Nanobody mutations against 7,8-dihydroneopterin aldolase

This site on 7,8-dihydroneopterin aldolase from Legionellales posed a mixed chemical problem. Its helices placed charged and polar side chains beside leucines, while the chain ended in a nonpolar tail, so a nanobody had to cover greasy surface without stranding the polar groups around it.

Target sequence: MDTLSIHQLKLMTLIGINPDERINPQMLTMDIVMQYDASHAIHSDDINHAINYANVTSAIEQLTQTTHFNLIEALAERTCELLLTKFPIGSITLTINKQPVDMPNIDHVSIAITRTCSVPIL

Starting nanobody: QVQLQESGGGLVQAGGSLRLSCAASGRGFVIAEMGWFRQAPGKEREFVTAIRWSRGTANYADSVKGRFTISRDNAKNTAYLQMNSLKPEDTAVYYCAGLILDLSSSSPLEIYWGQGTQVTVSS

The predicted pose of the binder on its target:
Amino acid sequence: MDTLSIHQLKLMTLIGINPDERINPQMLTMDIVMQYDASHAIHSDDINHAINYANVTSAIEQLTQTTHFNLIEALAERTCELLLTKFPIGSITLTINKQPVDMPNIDHVSIAITRTCSVPIL
Amino acid sequence: QVQLQESGGGLVQAGGSLRLSCAASGRGFVIAEMGWFRQAPGKEREFVTAIRWSRGTANYADSVKGRFTISRDNAKNTAYLQMNSLKPEDTAVYYCAGLILDLSSSSPLEIYWGQGTQVTVSS
Repeated sequence: MDTLSIHQLKLMTLIGINPDERINPQMLTMDIVMQYDASHAIHSDDINHAINYANVTSAIEQLTQTTHFNLIEALAERTCELLLTKFPIGSITLTINKQPVDMPNIDHVSIAITRTCSVPIL
Repeated sequence: QVQLQESGGGLVQAGGSLRLSCAASGRGFVIAEMGWFRQAPGKEREFVTAIRWSRGTANYADSVKGRFTISRDNAKNTAYLQMNSLKPEDTAVYYCAGLILDLSSSSPLEIYWGQGTQVTVSS
């Protein structure tokens, strides 16, 4: 298994439980570490056999435009579910960083989760 | 909410062909897999075929291998089932099934079903 990483993907979305957070978008960053079989991409030098990171970022943006979350934990879980469904990824470690609005003594809080492909089939 | 719309059934003589279609629609969704099950009168619903959406790899029940071909069109969110060399024992209601993640809700990845399409093969 080989690793493709996206570092510090910046997203503007509604996140958090405070009243101001429900109406004012905030900047989040994501670190996305994806394990997959890169052998076909390596042999062919063809993007069609690789995970296209532009499509990964577009999928995440579509999710955050389609629905909003209260907790970074919920956003992280749904993002992993989306990516494992849409792309041929074996495992994802996703970290979301958020600067809390009412905590000036904290630079950021984060959640890191790891999810593996649970291959439901028909 | 995600819906599956089927078309293409009907009556055909043995040895004939039919093509079924199943189109997924909704506000925002991701297809993991689509396929067909069938149910003949007095029998349990059985797996026919499915296609993994991202890679396009297909799986077939032994009874239809070599006669049926599944394909998909990513842009139209539509799966197709080409049924050739049809036999009377293929007579059944065919149900499209989609394993789909609905992005407009909190629902997990789950199975959606079409309305069913009658396929009748006369001898």

All structures and outcomes were computed, and none was measured by experiment. Numbering is sequential along each chain and follows no antibody scheme.

In the starting model, the binder's CDR3 laid Leu101 across target Arg78, Glu81, Leu82 and Thr85, and hydrogen-bonded through its backbone to Arg78. Binder Glu33, Phe37, Ala50, Ala97, Leu99 and Ile111 gathered around the target's last residue, Leu122.

Design 1. Versus the running best, G28N, E33D and S107E were predicted to bind far worse. Binder Asp33 kept the glutamate's hold on target Leu122 and also reached Pro120 and the Ile121 backbone. However, the pose shifted, and binder residues 107 and 109 lost their backbone hydrogen bonds to target Arg78 and Glu81, respectively. The gains at the tail apparently did not repay the losses at the helix.

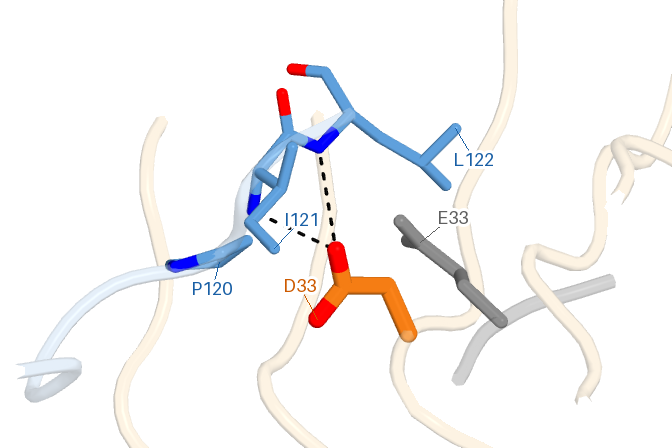
E33D beside target Pro120, Ile121 and Leu122, with the old side chain gray, the new one orange and target residues blue. Only one of the repeated predictions is pictured each time, with dashes for its possible hydrogen bonds; only those that persist from model to model count as bonds in the text.

Design 2. Given V30I and E33I in CDR1, the model expected greatly diminished binding. Binder Ile30 covered target Leu82, Thr85 and Lys86 as valine had. Binder Ile33 rested against target Val119 and Leu122, but its hydrocarbon side chain could not hydrogen-bond to the Leu122 backbone, a plausible cause of the loss.

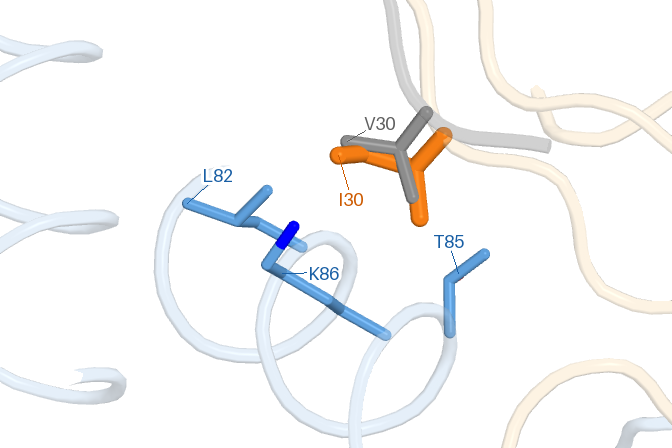
V30I beside target Leu82, Thr85 and Lys86.

Design 3. Swapping D102E and S104Q into CDR3 left a weaker predicted binder. Binder Glu102 retained the backbone bond to target Arg78, and Gln104 only grazed target Thr66 and Thr67. Between them, binder Leu103 gained a backbone bond to target Thr67 but left Leu82. A later improvement made the same exchange, so it explained little.

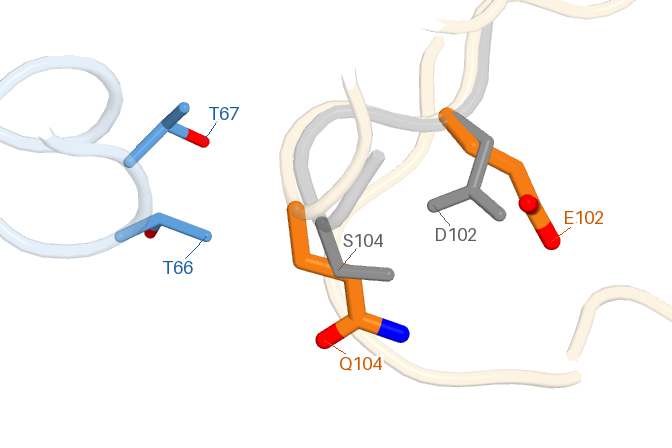
D102E and S104Q near target Thr66 and Thr67.

Design 4. Scored E33D with E110Q. Predicted verdict: gain. Binder Asp33 preserved both the packing and the backbone hydrogen bond at target Leu122, using a shorter acidic side chain. Binder residue 110 had no stable contact before or after losing its charge, although neighboring Leu109 now met target Val119. A neater fit at the tail was possible, but neither mutation was isolated. Both were carried forward in the new running best.

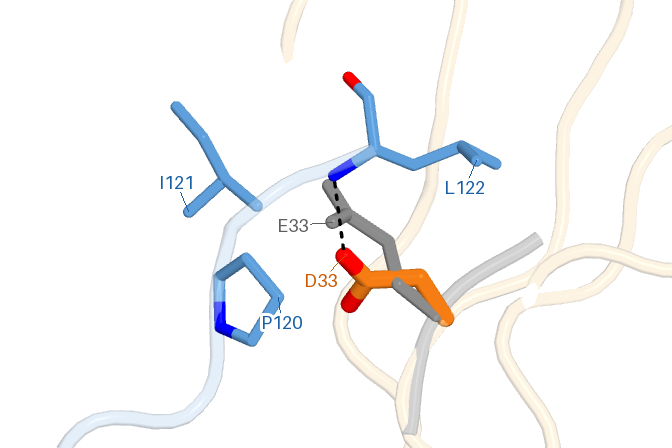
E33D beside target Pro120, Ile121 and Leu122.

Design 5. Under R55G, S105T and I111D, the modelled interface became far weaker, and no reliable pose emerged. Binder Arg55 had leaned on target Pro88, Ser105 had bonded through its backbone to target Arg78, and Ile111 had touched target Leu122. Removing one side chain and putting a carboxylate beside a leucine were both likely costs.

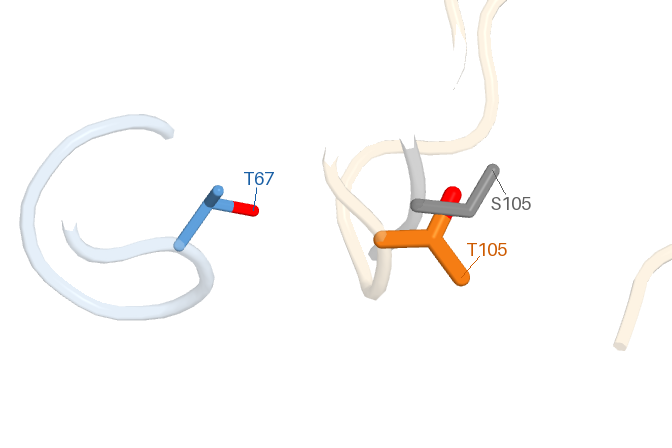
S105T near target Thr67.

Design 6. Against the running best, R52F, S54H and L101V bound far worse in the prediction, which could not place the binder with confidence. Phenylalanine lacked the donors with which binder Arg52 had bonded to the target Pro120 backbone. Valine was probably also too short to reproduce binder Leu101's spread from target Arg78 to Thr85.

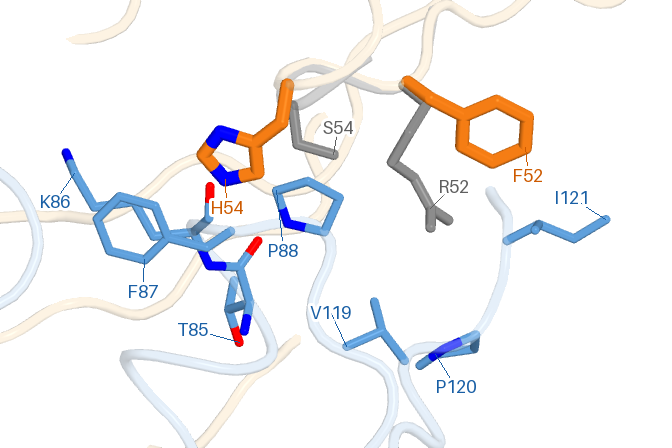
R52F and S54H laid onto the earlier design's pose, near target Lys86, Pro88 and Pro120.

Design 7. Given L101F, S105G and S107G, the expected binding fell sharply. Binder Phe101 still met target Arg78, Glu81 and Leu82 but no longer Thr85, and both glycines kept their backbone bonds to Arg78. So small a change hardly explained the drop. A poorly fitting ring or a more flexible CDR3 may have contributed.

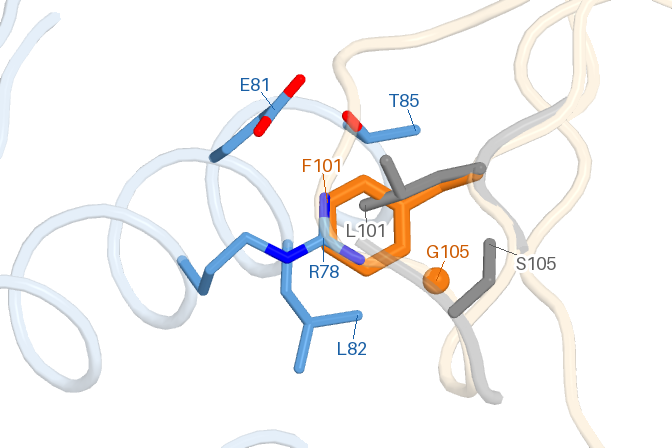
L101F and S105G near target Arg78, Glu81, Leu82 and Thr85.

Design 8. Swapping in R27Q, M34I and R52Y produced a much weaker predicted binder. Binder residues 27 and 34 had been marginal contacts and gained nothing, while Tyr52 lost arginine's hydrogen bond to the target Pro120 backbone. The pose moved, and binder Asp33 lost its bond to target Leu122. As with phenylalanine, an aromatic ring seemed a poor substitute for the long, flexible donor.

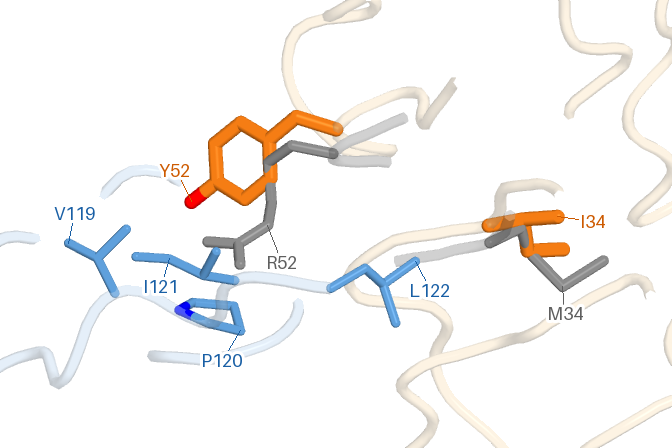
R52Y and M34I beside the target tail, Val119 to Leu122.

Design 9. Scored L99Y, S105D and I111W. Predicted verdict: a large loss. Binder Tyr99 and Asp105 maintained the contacts with target Pro120 and Arg78, respectively, but binder Trp111 scarcely reached target Leu122, where isoleucine had packed. That leucine also lost its contact with binder Ala97 and its hydrogen bond with binder Asp33, suggesting that added bulk had distorted its pocket.

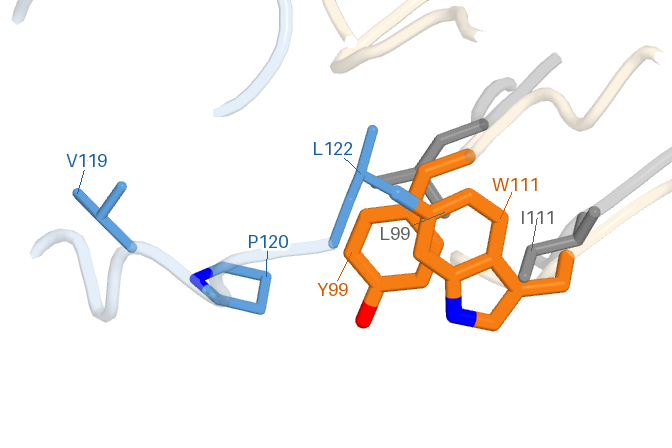
L99Y and I111W near target Val119, Pro120 and Leu122.

Design 10. Under G28S, G35R and S54I, the computed interface became much weaker. Binder Ser28 found no stable partner, and Ile54 settled against target Lys86. Binder Arg35 pressed on target Pro120 and Leu122 where glycine had left room, and binder Asp33 lost both its packing and its bond to that leucine. The long arginine may have crowded the aspartate out.

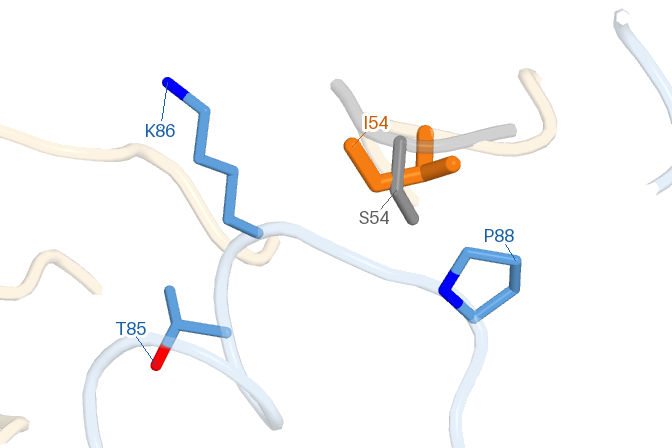
S54I beside target Thr85, Lys86 and Pro88.

Design 11. Versus the running best, G28F, S54L and D102Q were predicted to bind worse. Binder Phe28 gained packing on target Gln62 and Thr66, Leu54 covered target Pro88, and Gln102 kept the backbone bond to target Arg78. Meanwhile, binder Leu103 left target Gln62 and binder Arg55 left target Pro88. The new hydrophobic groups appeared mostly to displace existing contacts.

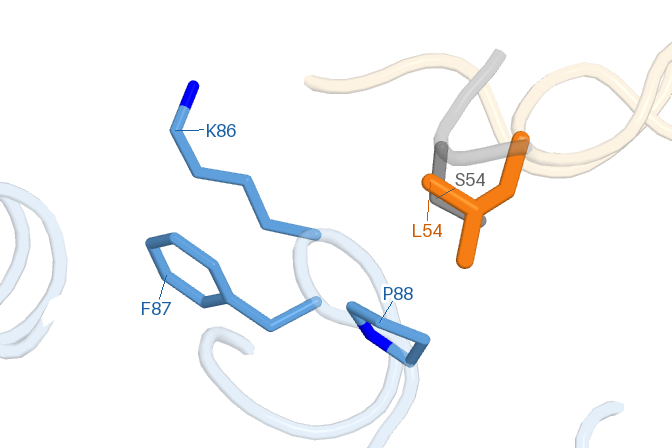
S54L beside target Lys86, Phe87 and Pro88.

Design 12. Given V30Y, M34F and S106Y, the model expected far poorer binding and found no dependable pose. Binder Val30 had fitted against target Leu82, Thr85 and Lys86, whereas binder Met34 and Ser106 had only brushed the target. Large rings may have clashed with the helix or disturbed the binder's own loops.

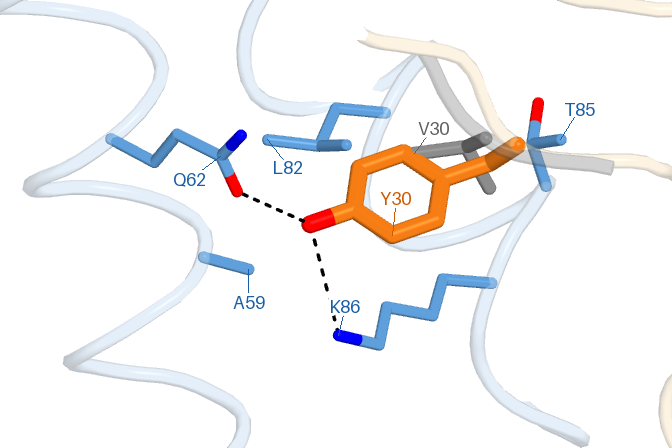
V30Y near target Gln62, Leu82, Thr85 and Lys86.

Design 13. Swapping in G28N, S107E and L109P left a stronger predicted binder, which became the running best. Where glycine had merely skimmed target Gln62, the amide of binder Asn28 hydrogen-bonded to target Gln62 and Thr66. Binder Glu107 kept the backbone bond to target Arg78, while Pro109, lacking a backbone NH, gave up the bond to target Glu81. Binder Ser54 gained packing on target Phe87 and Pro88, and Leu103 bonded to target Thr67, though it and binder Val30 left target Leu82. This sequence differed from design 1 only by L109P and E110Q, so the value of the shared mutations evidently depended on context.

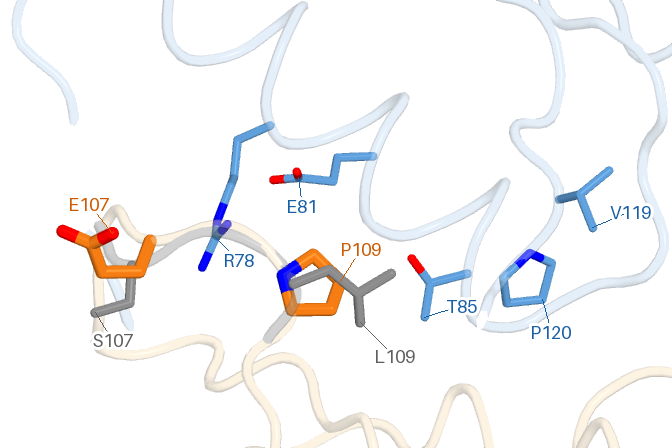
L109P and S107E near target Arg78, Glu81, Thr85, Val119 and Pro120.

Design 14. Scored I31V, A50T and W53F. Predicted verdict: gain, and all three joined the running best. Binder Thr50 touched target Leu122 as alanine had, perhaps filling the space more fully, and binder Arg52 added packing on target Val119. Binder residue 31 remained peripheral and residue 53 still had no stable contact. No single mutation could be credited.

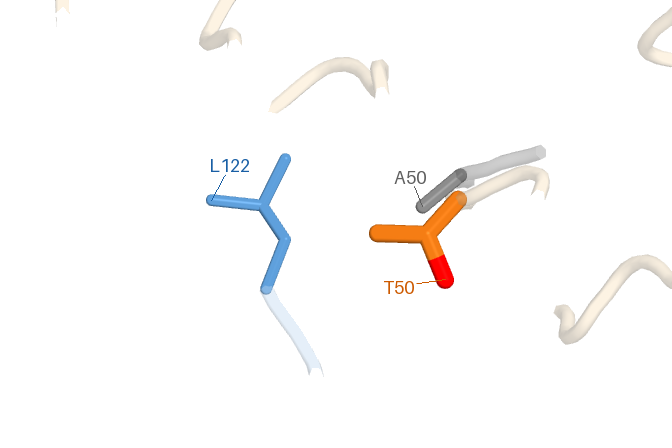
A50T beside target Leu122.

Design 15. Under D33M, G98M and P108R, the predicted interface became far weaker, with no trustworthy pose. Methionine could not replace binder Asp33's hydrogen bond to target Leu122, and binder Met98 added bulk near the same leucine. Binder Arg108 replaced a rigid proline close to target Arg78 and Glu81. Any of these could have hurt.

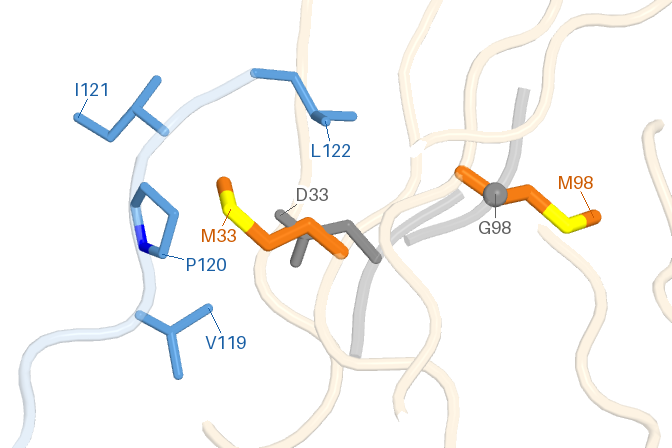
D33M and G98M beside the target tail, Val119 to Leu122.

Design 16. Versus the running best, D33E, R55L and S106T bound far worse in the model. The mutated binder positions kept their contacts: Glu33 with target Leu122, Leu55 with target Pro88, and Thr106, faintly, with target Arg78. Elsewhere, binder Asn28 lost its bond to target Thr66 and binder Val30 left target Thr85. These CDR1 losses may have outweighed new packing by binder Phe37 and Pro109.

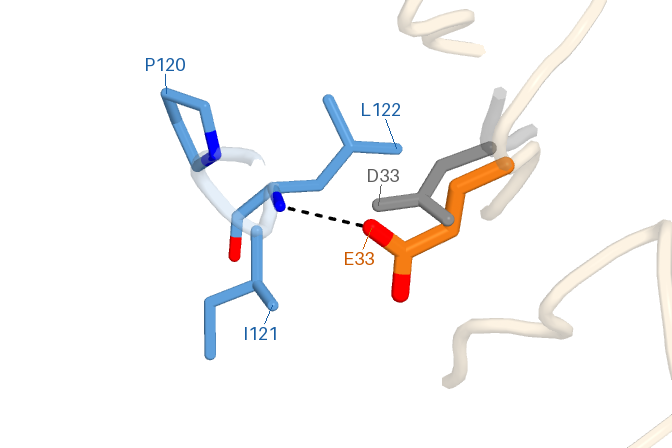
D33E beside target Pro120, Ile121 and Leu122.

Design 17. Given D33E and S105T, the model expected diminished binding. Binder Glu33 still packed against target Leu122 and bonded to its backbone, and binder Thr105 retained the backbone bond to target Arg78. The contacts did not explain the loss. Together with designs 4 and 16, it suggested a preference for the shorter acid, although that change was never tested alone.

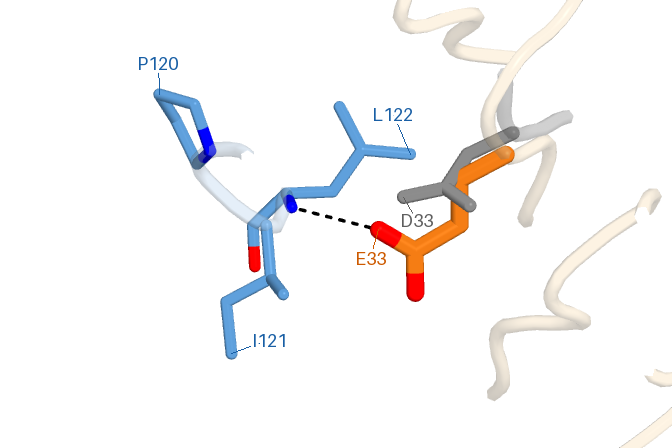
D33E with target Pro120, Ile121 and Leu122.

Design 14 was the best overall, with a confidently modelled interface and far better predicted binding than the start. It carried G28N, I31V, E33D, A50T, W53F, S107E, L109P and E110Q.

Final nanobody: QVQLQESGGGLVQAGGSLRLSCAASGRNFVVADMGWFRQAPGKEREFVTTIRFSRGTANYADSVKGRFTISRDNAKNTAYLQMNSLKPEDTAVYYCAGLILDLSSSEPPQIYWGQGTQVTVSS

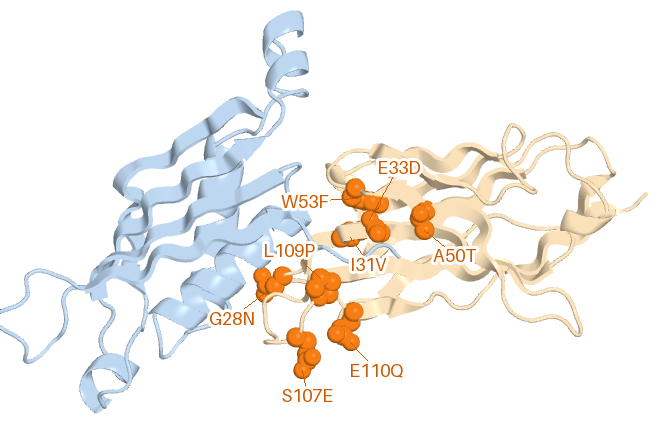
The final complex, with the target pale blue, the binder pale orange and side chains that differ from the start as orange spheres.

At the target's tail, the predictions favored a snug pocket combined with polar groups that held the backbone. Binder Thr50, Ala97, Leu99 and Ile111 supplied small or aliphatic walls around target Leu122. A short acid at binder position 33 bonded to that residue's backbone, and arginine at binder position 52 bonded to the backbone of target Pro120.

Along the helices and the adjoining loop, they favored a binder with a hydrogen-bonding amide at 28, compact valine at 30, leucines at 101 and 103, and small serine at 54 beside Arg55. Binder residues 102, 105 and 107 held target Arg78 through their backbones, so loop shape probably mattered there more than any side-chain contact.

The predictions disfavored designs with a nonpolar residue at binder position 33, an aromatic one at 52, or large or newly charged residues around the tail pocket, as well as those that brought rings or glycines into the helix contacts. Because every design changed several residues together, these preferences remained inferences about individual positions.